The starting design is a 71-residue minibinder that lays two helices against a bacterial 3-hydroxyacyl-CoA dehydrogenase. All structures and effects on binding described here are computed, not measured.

Target sequence: MTAATKSYTAPLVAPPMKVIEEWIDYNGHMNMAFYNTVFDKAVDALFMDVGISEDYVTKELASVFTAEIHVTYAQELSLHDPIKVTCQLLDFDAKRIHMFLEMYHAEEGYLAATMEQIGIHVSMESRRSAVMPDWVLAELQALKDAHKELPIKPQVGRVIGIPKKSAGATSA

Starting binder sequence: SAELRELKKRLRTAMRLLMKLLREQAEKGAGNMSYLDRQIMKEYIKAIKILIKRIARQEAADASGDGDDDN

Here is the predicted structure of the unmutated complex.
Amino acid sequence: MTAATKSYTAPLVAPPMKVIEEWIDYNGHMNMAFYNTVFDKAVDALFMDVGISEDYVTKELASVFTAEIHVTYAQELSLHDPIKVTCQLLDFDAKRIHMFLEMYHAEEGYLAATMEQIGIHVSMESRRSAVMPDWVLAELQALKDAHKELPIKPQVGRVIGIPKKSAGATSA
Amino acid sequence: SAELRELKKRLRTAMRLLMKLLREQAEKGAGNMSYLDRQIMKEYIKAIKILIKRIARQEAADASGDGDDDN
């Protein structure tokens, strides 16, 4: 069977994007909902890199569907601002892909938002989760290996809630 | 051509699966389609659009003599 054929940057960087007028709200800043649109475009680019493209959908009759996201909003973006989105593969198994994305102002360098996502591979025929092909799993393994030295950012695994005082701080 | 026949088979399969989903929703879900089923429906529709375009491209390629299955 196939082994991975690609090498990957760490993190992945989506194709450049720019804030467009359709994304701007009354106050002249990018509407919160369109941050998710930008993230979704970046996730599509990751899937294309590992072979889950439009050709994959028509040939395998399967795709990766978003099951859960966690988004944090840090700073506003304005019309025409250049956007850089990075993607870090956190983990995967036979059916699921766990990733963390960061959205930056591409010139000023500040962090605008983050997104942690779980995708699930689903057979369109059964409409149930399904194992990814071995060749896709091989690419995901190569991607995971390329990303293994990346730091895990503090937003990963965060539960939405009102923070409580740390009971265990400095106890060990 | 073998390529064209495969594409048409994929198109028929995608159309059948979409119709199955819609029929099931009409019969049992006098209410709302689930979020996942709606997303899968969107993927069926996207796949159909892609396959129609590829069939047209393959028909043009076969007509120009690129394939073994030319007239």

The binder's second helix covers the target's hydrophobic Phe65 and Met124, then runs alongside a target helix carrying Glu54, Asp55 and Thr58. The binder's first helix rests on target residues Lys59, Leu61, Glu125 and Arg127, the last of which forms salt bridges with binder Glu24 and Asp37. Each step mutates the running best, initially this design.

Step 1 makes R54K, changing a binder arginine that pairs with target Asp55. Predicted affinity is essentially unchanged, and the starting design stays. Lysine forms the same salt bridge, so either positive side chain appears to serve.

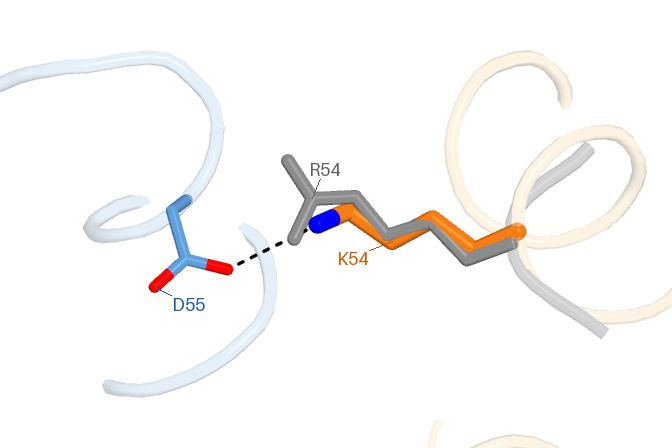
R54K beside target Asp55, with the old side chain in gray, the new one in orange and the target in blue. The close-ups each come from a single predicted structure, whose polar contacts are dashed; the discussion ignores those that don't recur across predictions.

Step 2 combines Q39V, Y44G and I50R. Binder Gln39 and Ile50 lie against target Phe65 and Glu54, respectively, while binder Tyr44 rests on target Met124 and hydrogen-bonds to its backbone. The variant underperforms in silico and is dropped. Valine and arginine keep the old partners, but glycine hardly reaches Met124. Losing the tyrosine's contacts, and placing flexible glycine in a helix, may explain the result.

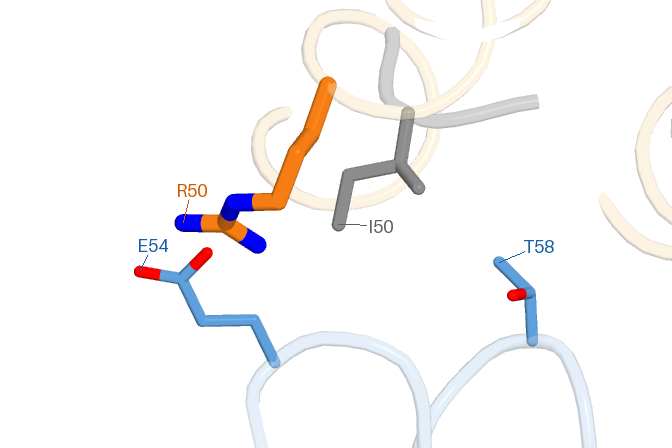
I50R with target Glu54 and Thr58.

Step 3 introduces E43A where a binder glutamate lies against target Phe65 and Met124. The mutation is predicted to improve binding and joins the running best. Alanine touches the same residues, probably without the cost of stripping water from a charged group at a hydrophobic surface.

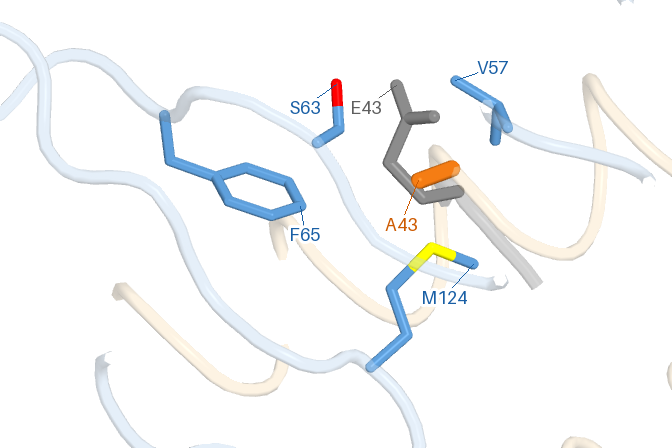
E43A among target Val57, Ser63, Phe65 and Met124.

Step 4 makes Y35H, I40V and K46Y. Binder Tyr35 and Lys46 only graze target Thr66 and Glu54, respectively, whereas binder Ile40 sits among target Phe65, Met124 and Arg127. Predicted affinity falls, and the set is discarded. The new tyrosine hydrogen-bonds to Glu54 and meets target Val57, but the valine loses Met124. Binder Arg10 also loses its polar links to target Asp55 and Thr58, so the losses may outweigh the gains.

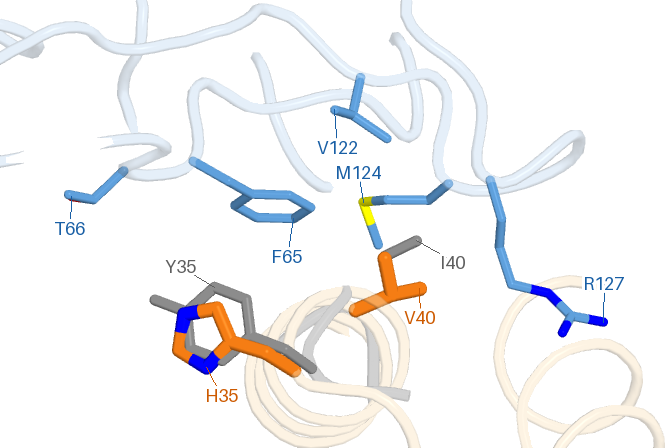
I40V and Y35H with target Phe65, Thr66, Met124 and Arg127.

Step 5 brings together L36F, I50R and L51Q. Binder Leu36 brushes target Phe65, Val122 and Arg127, while binder Ile50 and Leu51 contact target Glu54 and Thr58. Predicted affinity falls sharply, leaving the running best as it was. No reliable bound arrangement emerges, so contacts cannot explain the loss.

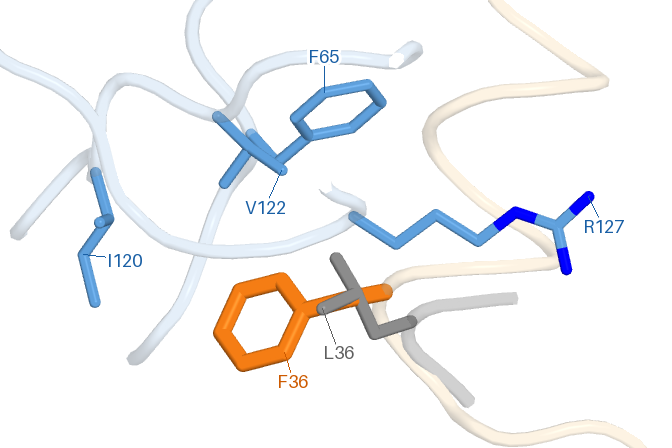
L36F near target Phe65, Ile120, Val122 and Arg127.

Step 6 applies T13R, L36I and A47V. All the old residues touch the target lightly: Thr13 at Leu61, Leu36 around Phe65, and Ala47 at Val57 and Thr58. The variant outperforms in silico and becomes the running best. Binder Arg13 now lies along target Leu61 and forms a salt bridge with target Glu125, while binder Val47 fits against Val57, Thr58 and Leu61. The isoleucine remains peripheral. Charge pairing and fuller packing could both contribute.

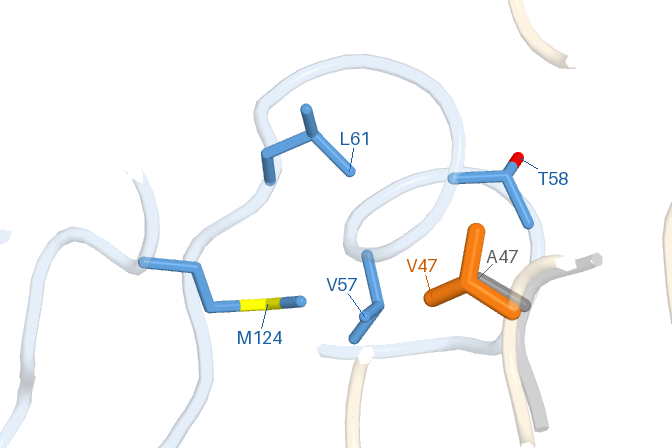
A47V with target Val57, Thr58, Leu61 and Met124.

Step 7 is the single reversion V47A, at the binder valine touching target Val57, Thr58 and Leu61. It is predicted to impair binding severely, so valine stays. Alanine makes only glancing contacts, binder Arg10 loses Thr58, and binder Tyr44 loses Leu61. Valine thus matters in this background, probably because its extra methyl groups fill a gap and help seat both helices.

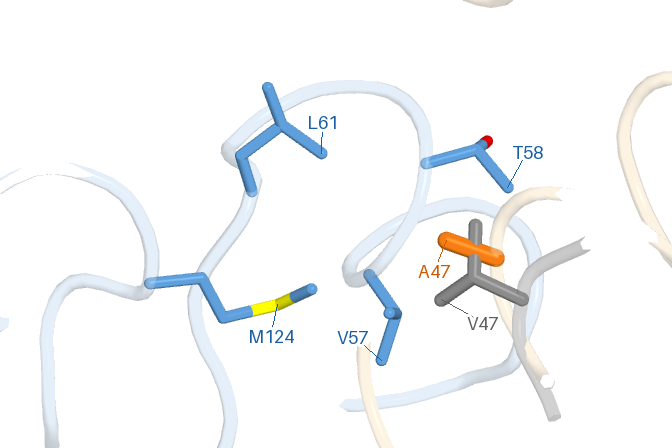
V47A with target Val57, Thr58, Leu61 and Met124.

Step 8 combines Y35W, I40V and Y44L. Binder Tyr35 skims target Thr66, and binder Ile40 meets target Phe65, Met124 and Arg127. Binder Tyr44 contacts target Leu61 and Met124, hydrogen-bonding to the latter's backbone. Predicted affinity rises, and all three mutations are carried forward. Tryptophan reaches target Ala67, valine keeps the isoleucine's partners, and leucine stays on Met124 without the hydrogen bond. Binder Ala14, Ile36 and Val47 gain contact with Leu61, Arg127 and Met124, respectively, although Val47 leaves target Val57. Smaller hydrophobic side chains may let the helices settle differently, but no mutation can be credited alone.

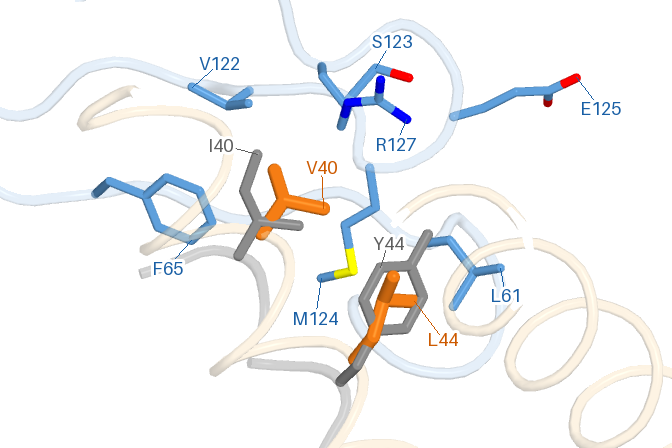
I40V and Y44L with target Leu61, Phe65, Met124 and Arg127.

Step 9 makes M15R, Q39M and R54N. Binder Met15 has no lasting partner on the target, binder Gln39 rests on target Phe65, and binder Arg54 bonds to target Asp55 and Thr58. Predicted affinity holds about level, and the running best stands. The new arginine finds no partner, methionine keeps Phe65, and asparagine gives up the polar bonds. This suggests that those bonds add little, perhaps because water competes for them.

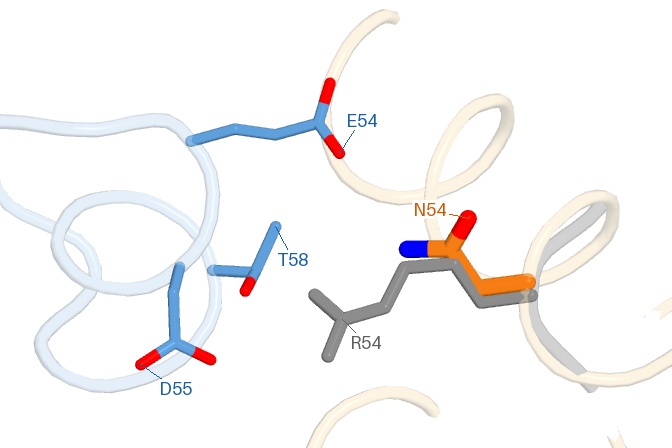
R54N beside target Glu54, Asp55 and Thr58.

Step 10 introduces K9R at a binder lysine with no persistent target contact. The variant performs comparably in silico and is not kept. Arginine preserves the charge and likewise stays off the target. Binder Trp35 loses target Ala67 at no evident cost, hinting that this contact is dispensable.

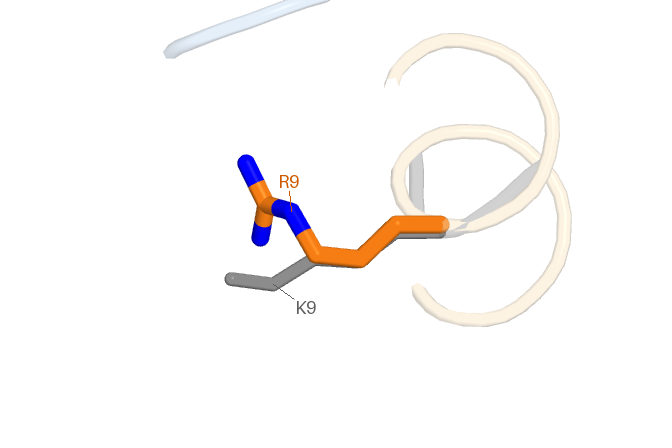
K9R, with no target residue near enough to be drawn.

Step 11 makes Q39M alone, where the binder's glutamine touches target Phe65. Predicted binding is much the same, so glutamine remains. Methionine also lies on the ring, and the contact between binder Trp35 and target Ala67 again disappears. A more hydrophobic side chain seems to offer little here.

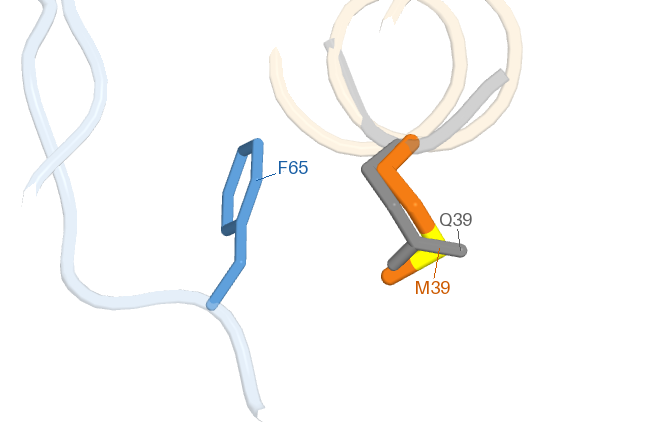
Q39M against target Phe65.

Step 12 applies R10G, W35T and L51H. Binder Arg10 pairs with target Asp55, hydrogen-bonds to target Thr58 and lies along both Thr58 and neighbouring Lys59. Binder Trp35 and Leu51 touch target Ala67 and Thr58. The set is predicted to impair binding and is dropped. Histidine retains Thr58, but glycine and threonine lose touch with the target. Since the tryptophan's contact seems dispensable, removing the arginine is a plausible cause.

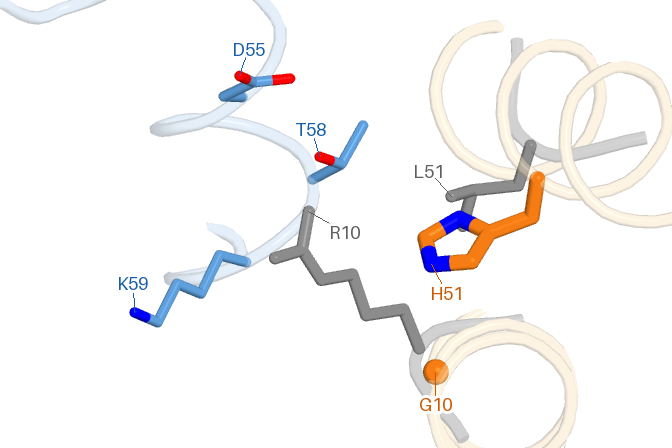
R10G and L51H with target Asp55, Thr58 and Lys59.

Step 13 combines R10M, L17G and L44N. Besides the same arginine, these replace binder leucines resting on target Glu125 and Met124, respectively. The variant underperforms by a wide margin in silico and is discarded. Methionine still touches target Thr58 and Lys59 but lacks the arginine's polar bonds, glycine loses Glu125, and asparagine puts a polar amide against hydrophobic Met124. Each could contribute to the loss.

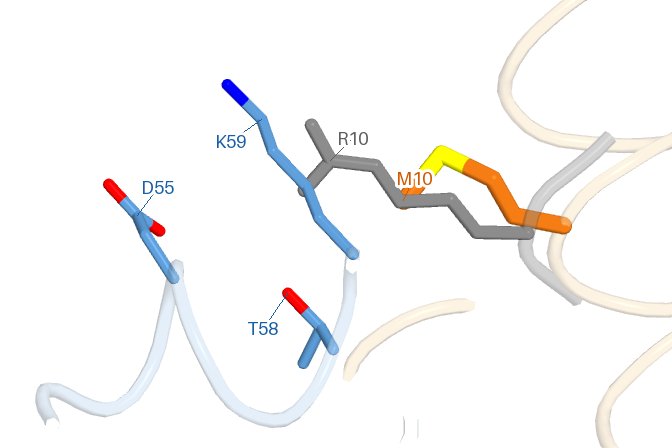
R10M with target Asp55, Thr58 and Lys59.

Step 14 makes V40L at the binder valine lying among target Phe65, Met124 and Arg127. Predicted affinity falls, and valine is retained. Leucine keeps those partners, but binder Trp35, Ile36 and Arg54 lose their respective contacts with target Ala67, Arg127 and Thr58. The longer, differently branched side chain may nudge the second helix out of position.

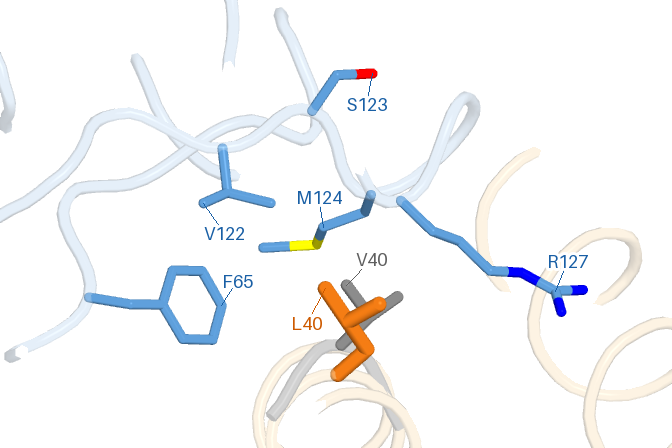
V40L among target Phe65, Val122, Met124 and Arg127.

Step 15 introduces R10Y, V40W and R54Y. Both binder arginines bond to target Asp55 and Thr58, and the valine sits against target Phe65, Met124 and Arg127. The mutations are predicted to impair binding greatly and are not adopted. Without a dependable model of the complex the cause is uncertain, although crowding by tryptophan would fit the result with leucine.

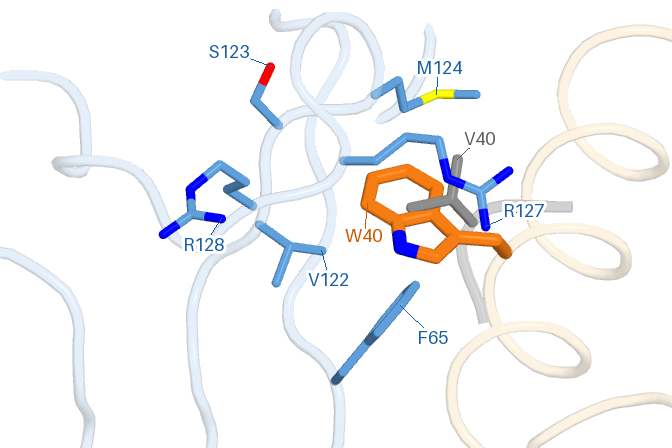
V40W with target Phe65, Val122, Met124 and Arg127.

The best design overall comes from step 8 and carries T13R, Y35W, L36I, I40V, E43A, Y44L and A47V. It far outperforms the starting design in silico, and its interface is predicted with confidence.

Final binder sequence: SAELRELKKRLRRAMRLLMKLLREQAEKGAGNMSWIDRQVMKALIKVIKILIKRIARQEAADASGDGDDDN

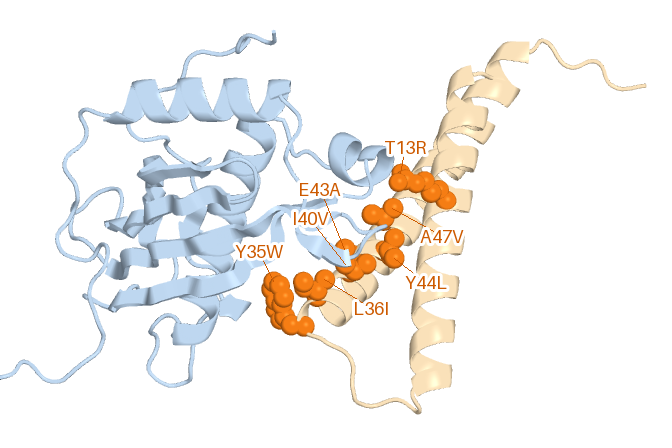
The final complex, with the target in pale blue, the binder in pale orange and the mutated side chains as orange spheres.

Against this target, the predictions favor compact hydrophobic side chains on the binder's second helix, covering the target's Leu61, Phe65 and Met124. Single mutations support alanine over glutamate at binder position 43, valine over alanine at 47, and valine over leucine at 40. Leucine appears to suit position 44, although that evidence comes from combined mutations.

Around this core, the favored design matches the target's charges: binder Arg10 with target Asp55, binder Arg13 with target Glu125, and binder Glu24 and Asp37 with target Arg127. None of these pairs is tested alone. Binder Leu17, Ile50 and Leu51 add packing, while positions 9, 15, 39 and 54 tolerate the substitutions tried. The predictions argue against charged or strongly polar groups in the core, extra bulk at position 40, and glycine in place of helical residues that contact the target.